Scientist: The target is a tRNA methyltransferase from Bacillales, possibly a single domain: MKIFENIINHKINTITTDELLKYAKQFHIKITRQQAHDIANYLHGSNINIFDHSGRKTVIKEIAKIAGPETAKELNKLFVQFTK
The starting binder is a nanobody, numbered sequentially rather than by an antibody scheme: QVKLEESGGGSVQTGGSLRLTCAASGRTSSIKNYGWFRQAPGKEREFVSGIQVRIDIKGYADSVKGRFTISRDNAKNTVDLQMNSLKPEDTAIYYCAAKNTQSAKTAAEYYSYWGQGTQVTVSS
Where does it sit?

Colleague: On a largely helical, hydrophobic patch including target Phe4, Ile7, Ile8, Tyr23, Phe27 and Phe82. The binder uses CDR2, CDR3 and framework Phe47. All structures and binding changes here are computed, not measured.

Scientist: Is K58L/Q102L good or bad for binding?

Colleague: Good, by prediction, so this mutant becomes the parent. In CDR3, Leu102 lies against target Gln81 and Phe82 as glutamine did, probably suiting the aromatic ring better. In CDR2, position 58 only grazes target Phe4 and Ile7 either way. Neither mutation can take sole credit.

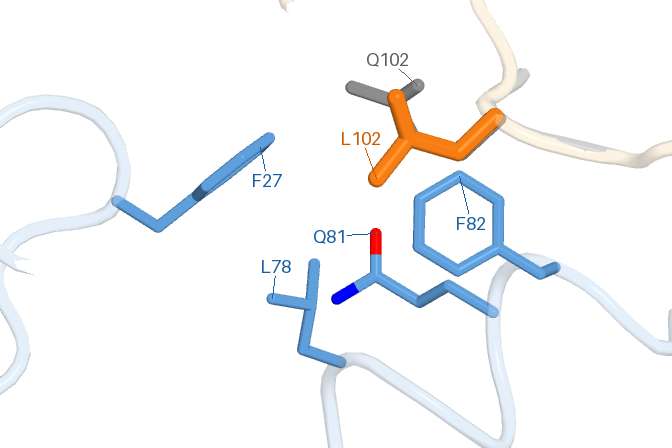
Q102L near target Phe27, Gln81 and Phe82, with the old side chain gray, the new orange and the target blue. The close-ups each come from a single predicted structure, whose polar contacts are dashed; the text follows the consensus of the predictions, so the two can differ.

Scientist: With I55V/S103E, would binding suffer?

Colleague: Yes, severely, in the model, which finds no reliable pose. The parent's Ile55 nestles against target Tyr23, Phe27 and Phe82, and its Ser103 hydrogen-bonds to the target's Lys84 backbone. Valine may underfill the first spot, or glutamate may crowd the second.

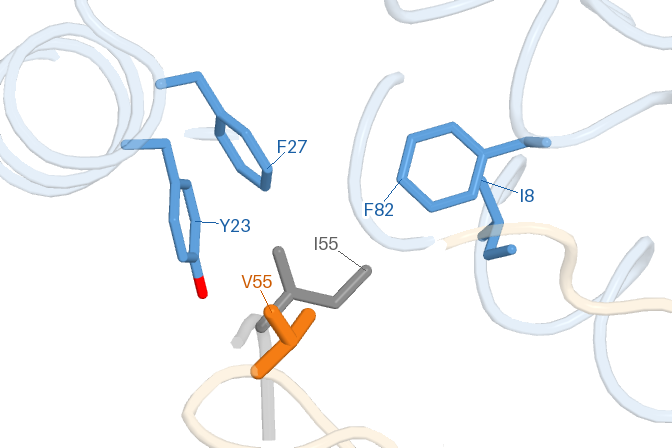
I55V, overlaid on the parent's pose, with target Ile8, Tyr23, Phe27 and Phe82.

Scientist: What does Q52M/Y110H do?

Colleague: It greatly strengthens predicted binding, and both mutations stay. Gln52 only brushed target Phe4 and Phe82, whereas Met52 presses against both and Ile8, which binder Ile55 now reaches too. Position 110 makes no lasting contact before or after, so flexible, nonpolar methionine filling a hydrophobic gap is the likelier cause.

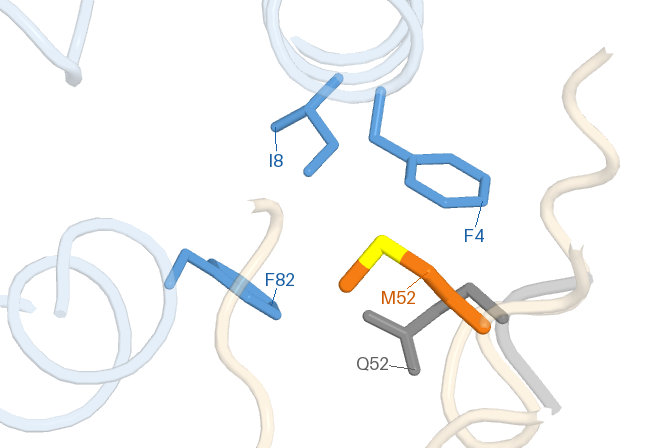
Q52M among target Phe4, Ile8 and Phe82.

Scientist: Is binding lower or higher after I57W/H110Q?

Colleague: Much lower, the model says. Ile57 covers target Phe4, Ile7, Ile8 and Lys11. Tryptophan gains a hydrogen bond to target Tyr23 but leaves Phe4 and Ile7, while Gln110 merely skims target Lys84. Binder Ile55 loses its hold on target Ile8 and Phe82 and its backbone bond to Tyr23, suggesting the big ring displaces its neighbour.

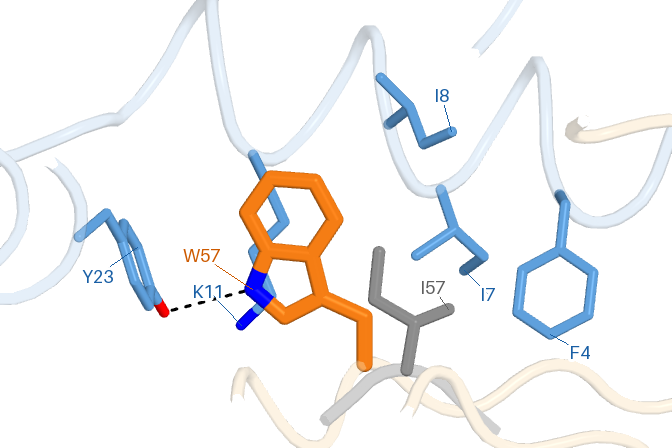
I57W with target Phe4, Ile7, Ile8, Lys11 and Tyr23.

Scientist: Good or bad: R54Q/L102W?

Colleague: Predicted to be very bad. Gln54 keeps a hydrogen bond to target Gln26 but gives up arginine's side-chain bond to that residue's backbone and its packing against Phe27. Trp102 reaches target Phe27, yet binder Ile55 loses its Ile8 contact and Tyr23 bond. Either mutation could be responsible.

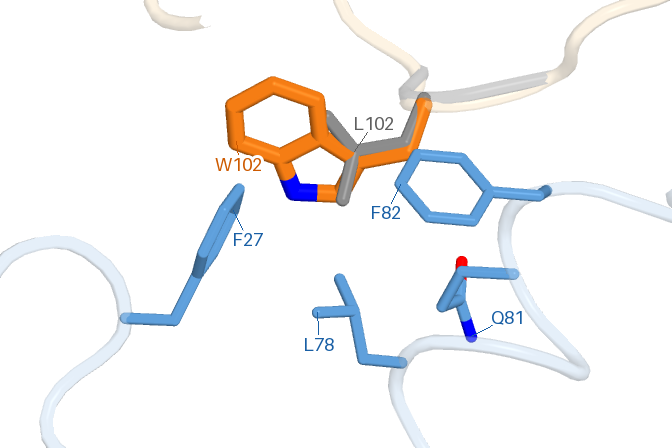
L102W beside target Phe27, Gln81 and Phe82.

Scientist: Would L102F/T106A hurt binding?

Colleague: Yes, a large drop is predicted. Ala106 still touches target Phe4, as threonine did. Phe102 adds target Phe27, but binder Ile55 again parts from target Ile8. Both aromatic mutants share that loss, so a ring at 102 may wedge the surfaces apart.

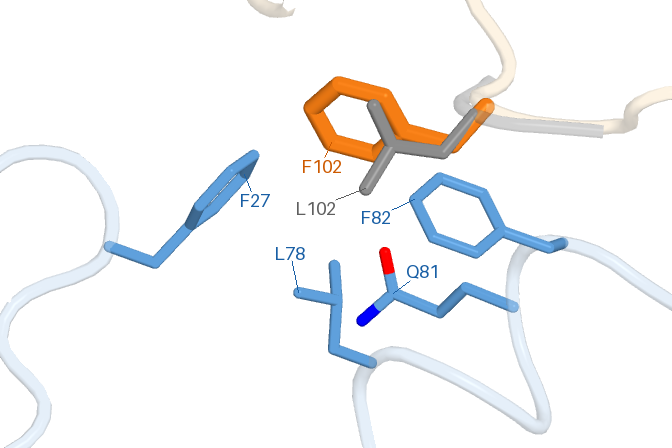
L102F beside target Phe27, Gln81 and Phe82.

Scientist: How does G50F/L58T affect binding?

Colleague: It sharply weakens computed binding, leaving no trustworthy pose. In the parent, both CDR2 positions only graze target Phe4. A ring may not fit where glycine sat, though threonine could also contribute.

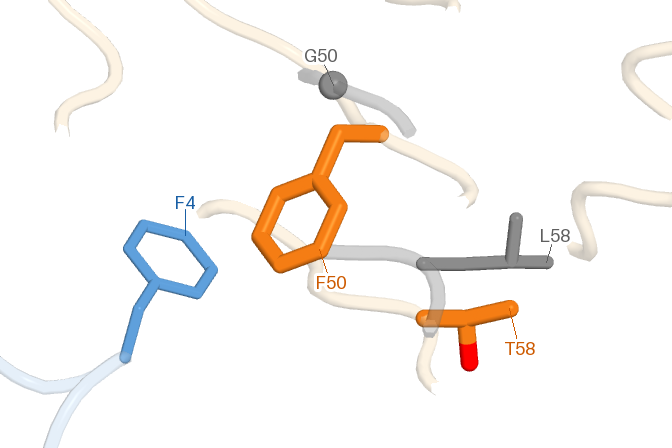
G50F/L58T near target Phe4.

Scientist: Lower or higher after V53I/D56E?

Colleague: Higher, as modelled, making this the new parent. Asp56 had no stable partner, but Glu56 forms a salt bridge with target Lys22 and a hydrogen bond to Tyr23. Its extra methylene plausibly brings the charge within reach. Position 53 stays off the target, although an indirect effect is possible.

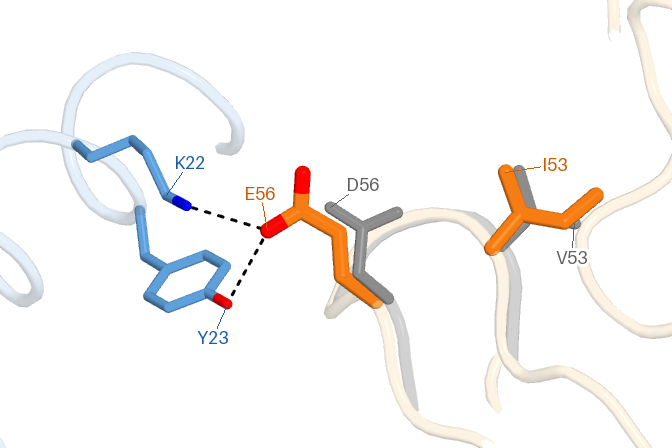
V53I/D56E with target Lys22 and Tyr23.

Scientist: Is I51G/S103R good or bad?

Colleague: Very bad in the prediction, with no dependable pose. Ile51 hardly meets target Phe4, but glycine there could loosen CDR2. Arginine replaces the small serine bonded to the target's Lys84 backbone, and may be too long or repelled by that lysine.

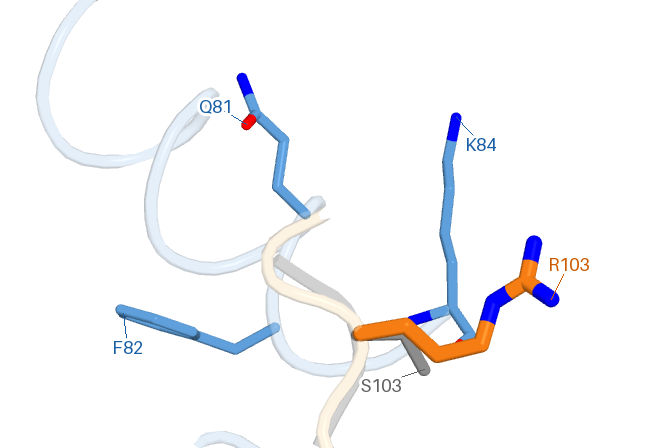
S103R near target Gln81, Phe82 and Lys84.

Scientist: Would binding suffer with I51A/I57Y?

Colleague: Yes, predicted binding falls steeply. Like tryptophan, Tyr57 trades target Phe4 for Tyr23, and binder Ala104 picks up Phe4, apparently without compensating. Ala51 skims that ring just as isoleucine did, so any harm from it may lie within the nanobody.

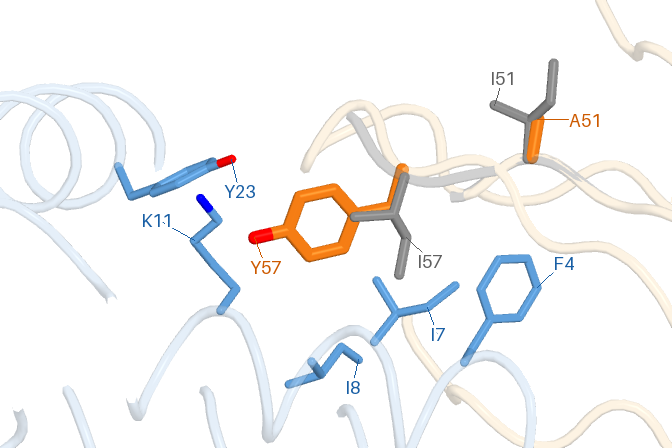
I51A/I57Y with target Phe4, Ile7, Ile8 and Tyr23.

Scientist: What does E56Q/T106D do?

Colleague: Nothing notable; modelled binding holds steady and the parent stays. Gln56 loses the salt bridge to target Lys22 and the bond to Tyr23. Asp106 leaves target Phe4, instead touching Met1 and hydrogen-bonding to the Ile3 backbone. The changes may cancel, or both may matter little.

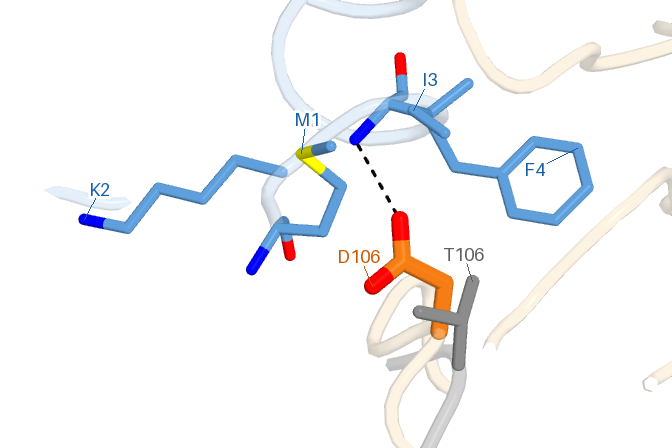
T106D beside target Met1, Ile3 and Phe4.

Scientist: Is binding lower or higher with L102Q/S103T?

Colleague: Lower, by prediction. In this parent Leu102 also reaches target Phe27, a contact glutamine drops while keeping Gln81 and Phe82. Thr103 preserves the bond to the target's Lys84 backbone, so the lost nonpolar contact seems the likelier cost.

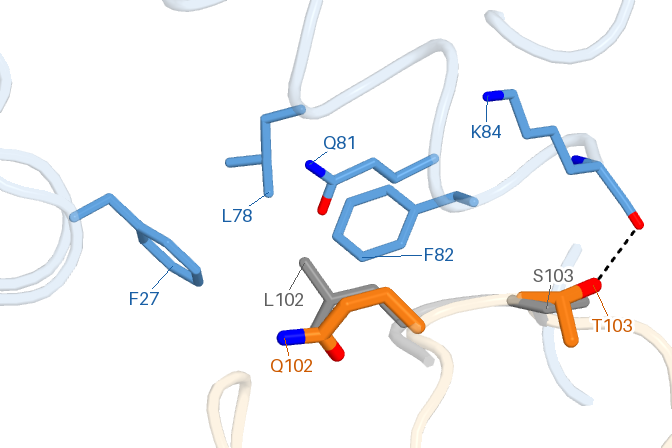
L102Q/S103T with target Phe27, Gln81, Phe82 and Lys84.

Scientist: Good or bad: I57M/T106V?

Colleague: Neither, in the model, so the parent is unchanged. Met57 matches isoleucine's contacts with target Phe4, Ile7, Ile8 and Lys11, presumably by bending to the same surface. Val106 keeps target Phe4 and adds Met1, with no evident net benefit.

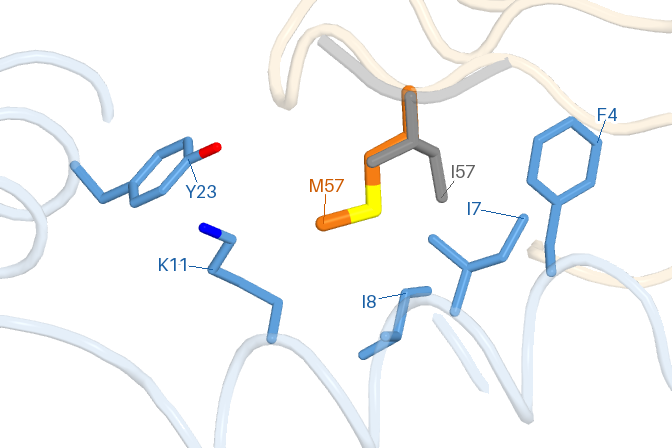
I57M against target Phe4, Ile7, Ile8 and Lys11.

Scientist: Would R54Y/I57L cost any binding?

Colleague: Yes, it is expected to. Tyr54 still rests on target Phe27 but loses arginine's bond to the Gln26 backbone. Leu57 holds target Ile7 and Ile8 while releasing Phe4 and Lys11. Leucine is isoleucine's isomer, so branching may matter as well as size.

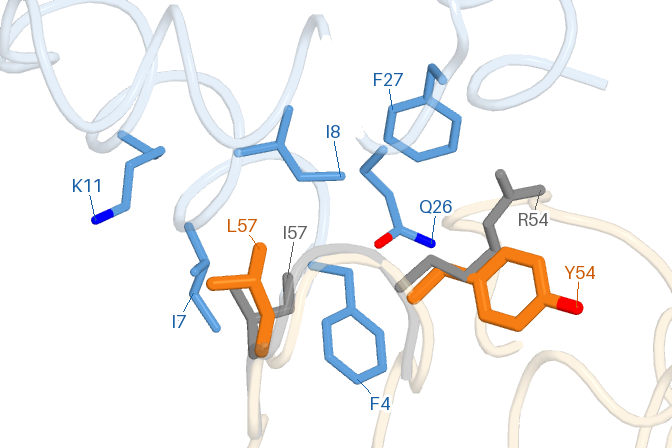
R54Y/I57L with target Phe4, Ile7, Ile8, Lys11, Gln26 and Phe27.

Scientist: What happens with M52L/L102N?

Colleague: Predicted binding weakens greatly. Leu52 keeps target Phe4 and Ile8 but no longer reaches Phe82. Asn102 stays on target Phe82 and hydrogen-bonds to Gln81, but loses Phe27. One polar bond seems poor payment for the packing lost at both positions.

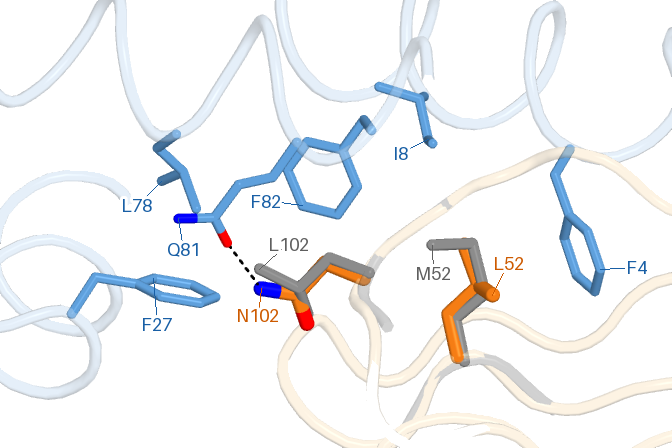
M52L/L102N among target Phe4, Ile8, Phe27, Gln81 and Phe82.

Scientist: Lower or higher after G50H/M52L?

Colleague: Far lower, as computed, without a credible pose. Leu52 still allowed one alongside Asn102, so suspicion falls on histidine. Like phenylalanine, it puts a ring where glycine lay near target Phe4, probably without enough room.

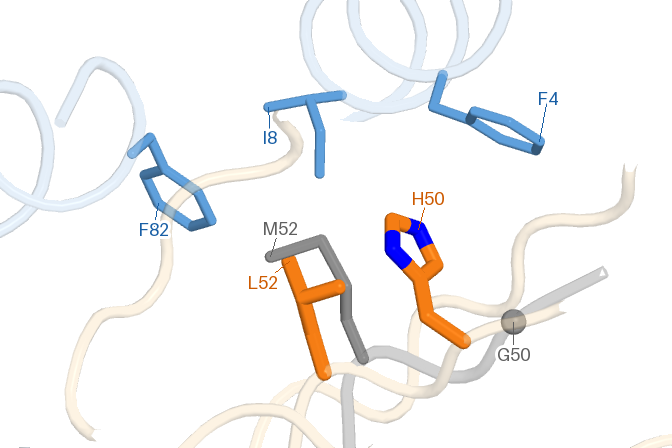
G50H/M52L near target Phe4, Ile8 and Phe82.

Scientist: Is I57V/S103L good or bad?

Colleague: Bad, the model predicts. The shorter Val57 loses target Ile8. Leu103 lies against target Thr83 and Lys84 and makes a backbone hydrogen bond with Gln81, but serine's bond to Lys84 disappears, as does binder Lys105's contact with it. The blame could lie with either mutation.

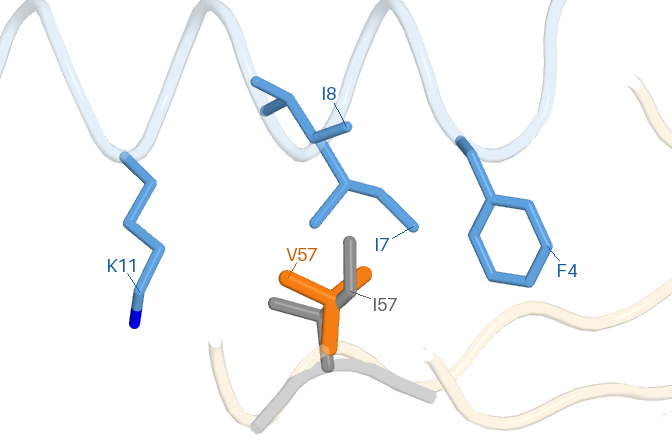
I57V with target Phe4, Ile7, Ile8 and Lys11.

Scientist: Which design comes out best overall?

Colleague: The one carrying Q52M/V53I/D56E/K58L/Q102L/Y110H, which has a confidently modelled interface and is predicted to bind far better than the start: QVKLEESGGGSVQTGGSLRLTCAASGRTSSIKNYGWFRQAPGKEREFVSGIMIRIEILGYADSVKGRFTISRDNAKNTVDLQMNSLKPEDTAIYYCAAKNTLSAKTAAEHYSYWGQGTQVTVSS

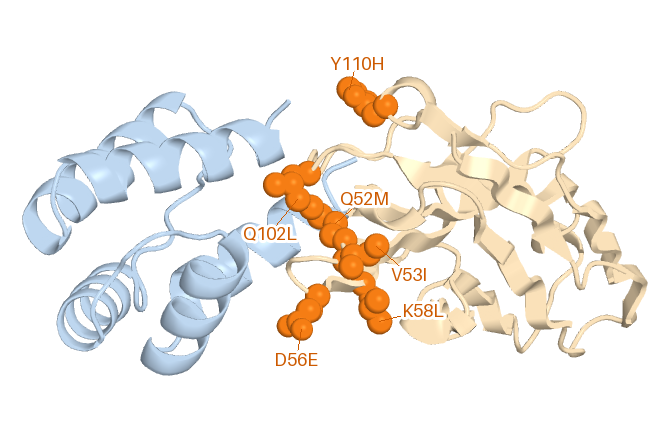
The final complex, target pale blue and binder pale orange, with side chains that differ from the start as orange spheres.

Scientist: So what does this target want from a binder?

Colleague: The predictions favor closely fitted aliphatic side chains on its hydrophobic patch, though paired mutations leave individual credit uncertain. Binder Met52 spans target Phe4, Ile8 and Phe82; Ile55 meets Ile8, Tyr23, Phe27 and Phe82; isoleucine or methionine at 57 covers Phe4, Ile7, Ile8 and Lys11; and Leu102 joins Phe27, Gln81 and Phe82. Binder Phe47 and Ala104 keep their starting contacts.

At the edges, they favor binder Arg54 and Ser103, which hydrogen-bond to the target backbone at Gln26 and Lys84. Glu56 pairs with target Lys22 but may be replaceable, and binder position 106 looks fairly tolerant.

They argue against rings at binder positions 50, 57 and 102, polar residues at 102, long charged ones at 103, and trimming Ile51, Ile55 or Ile57. A new contact is seldom favored when it comes at the expense of existing packing.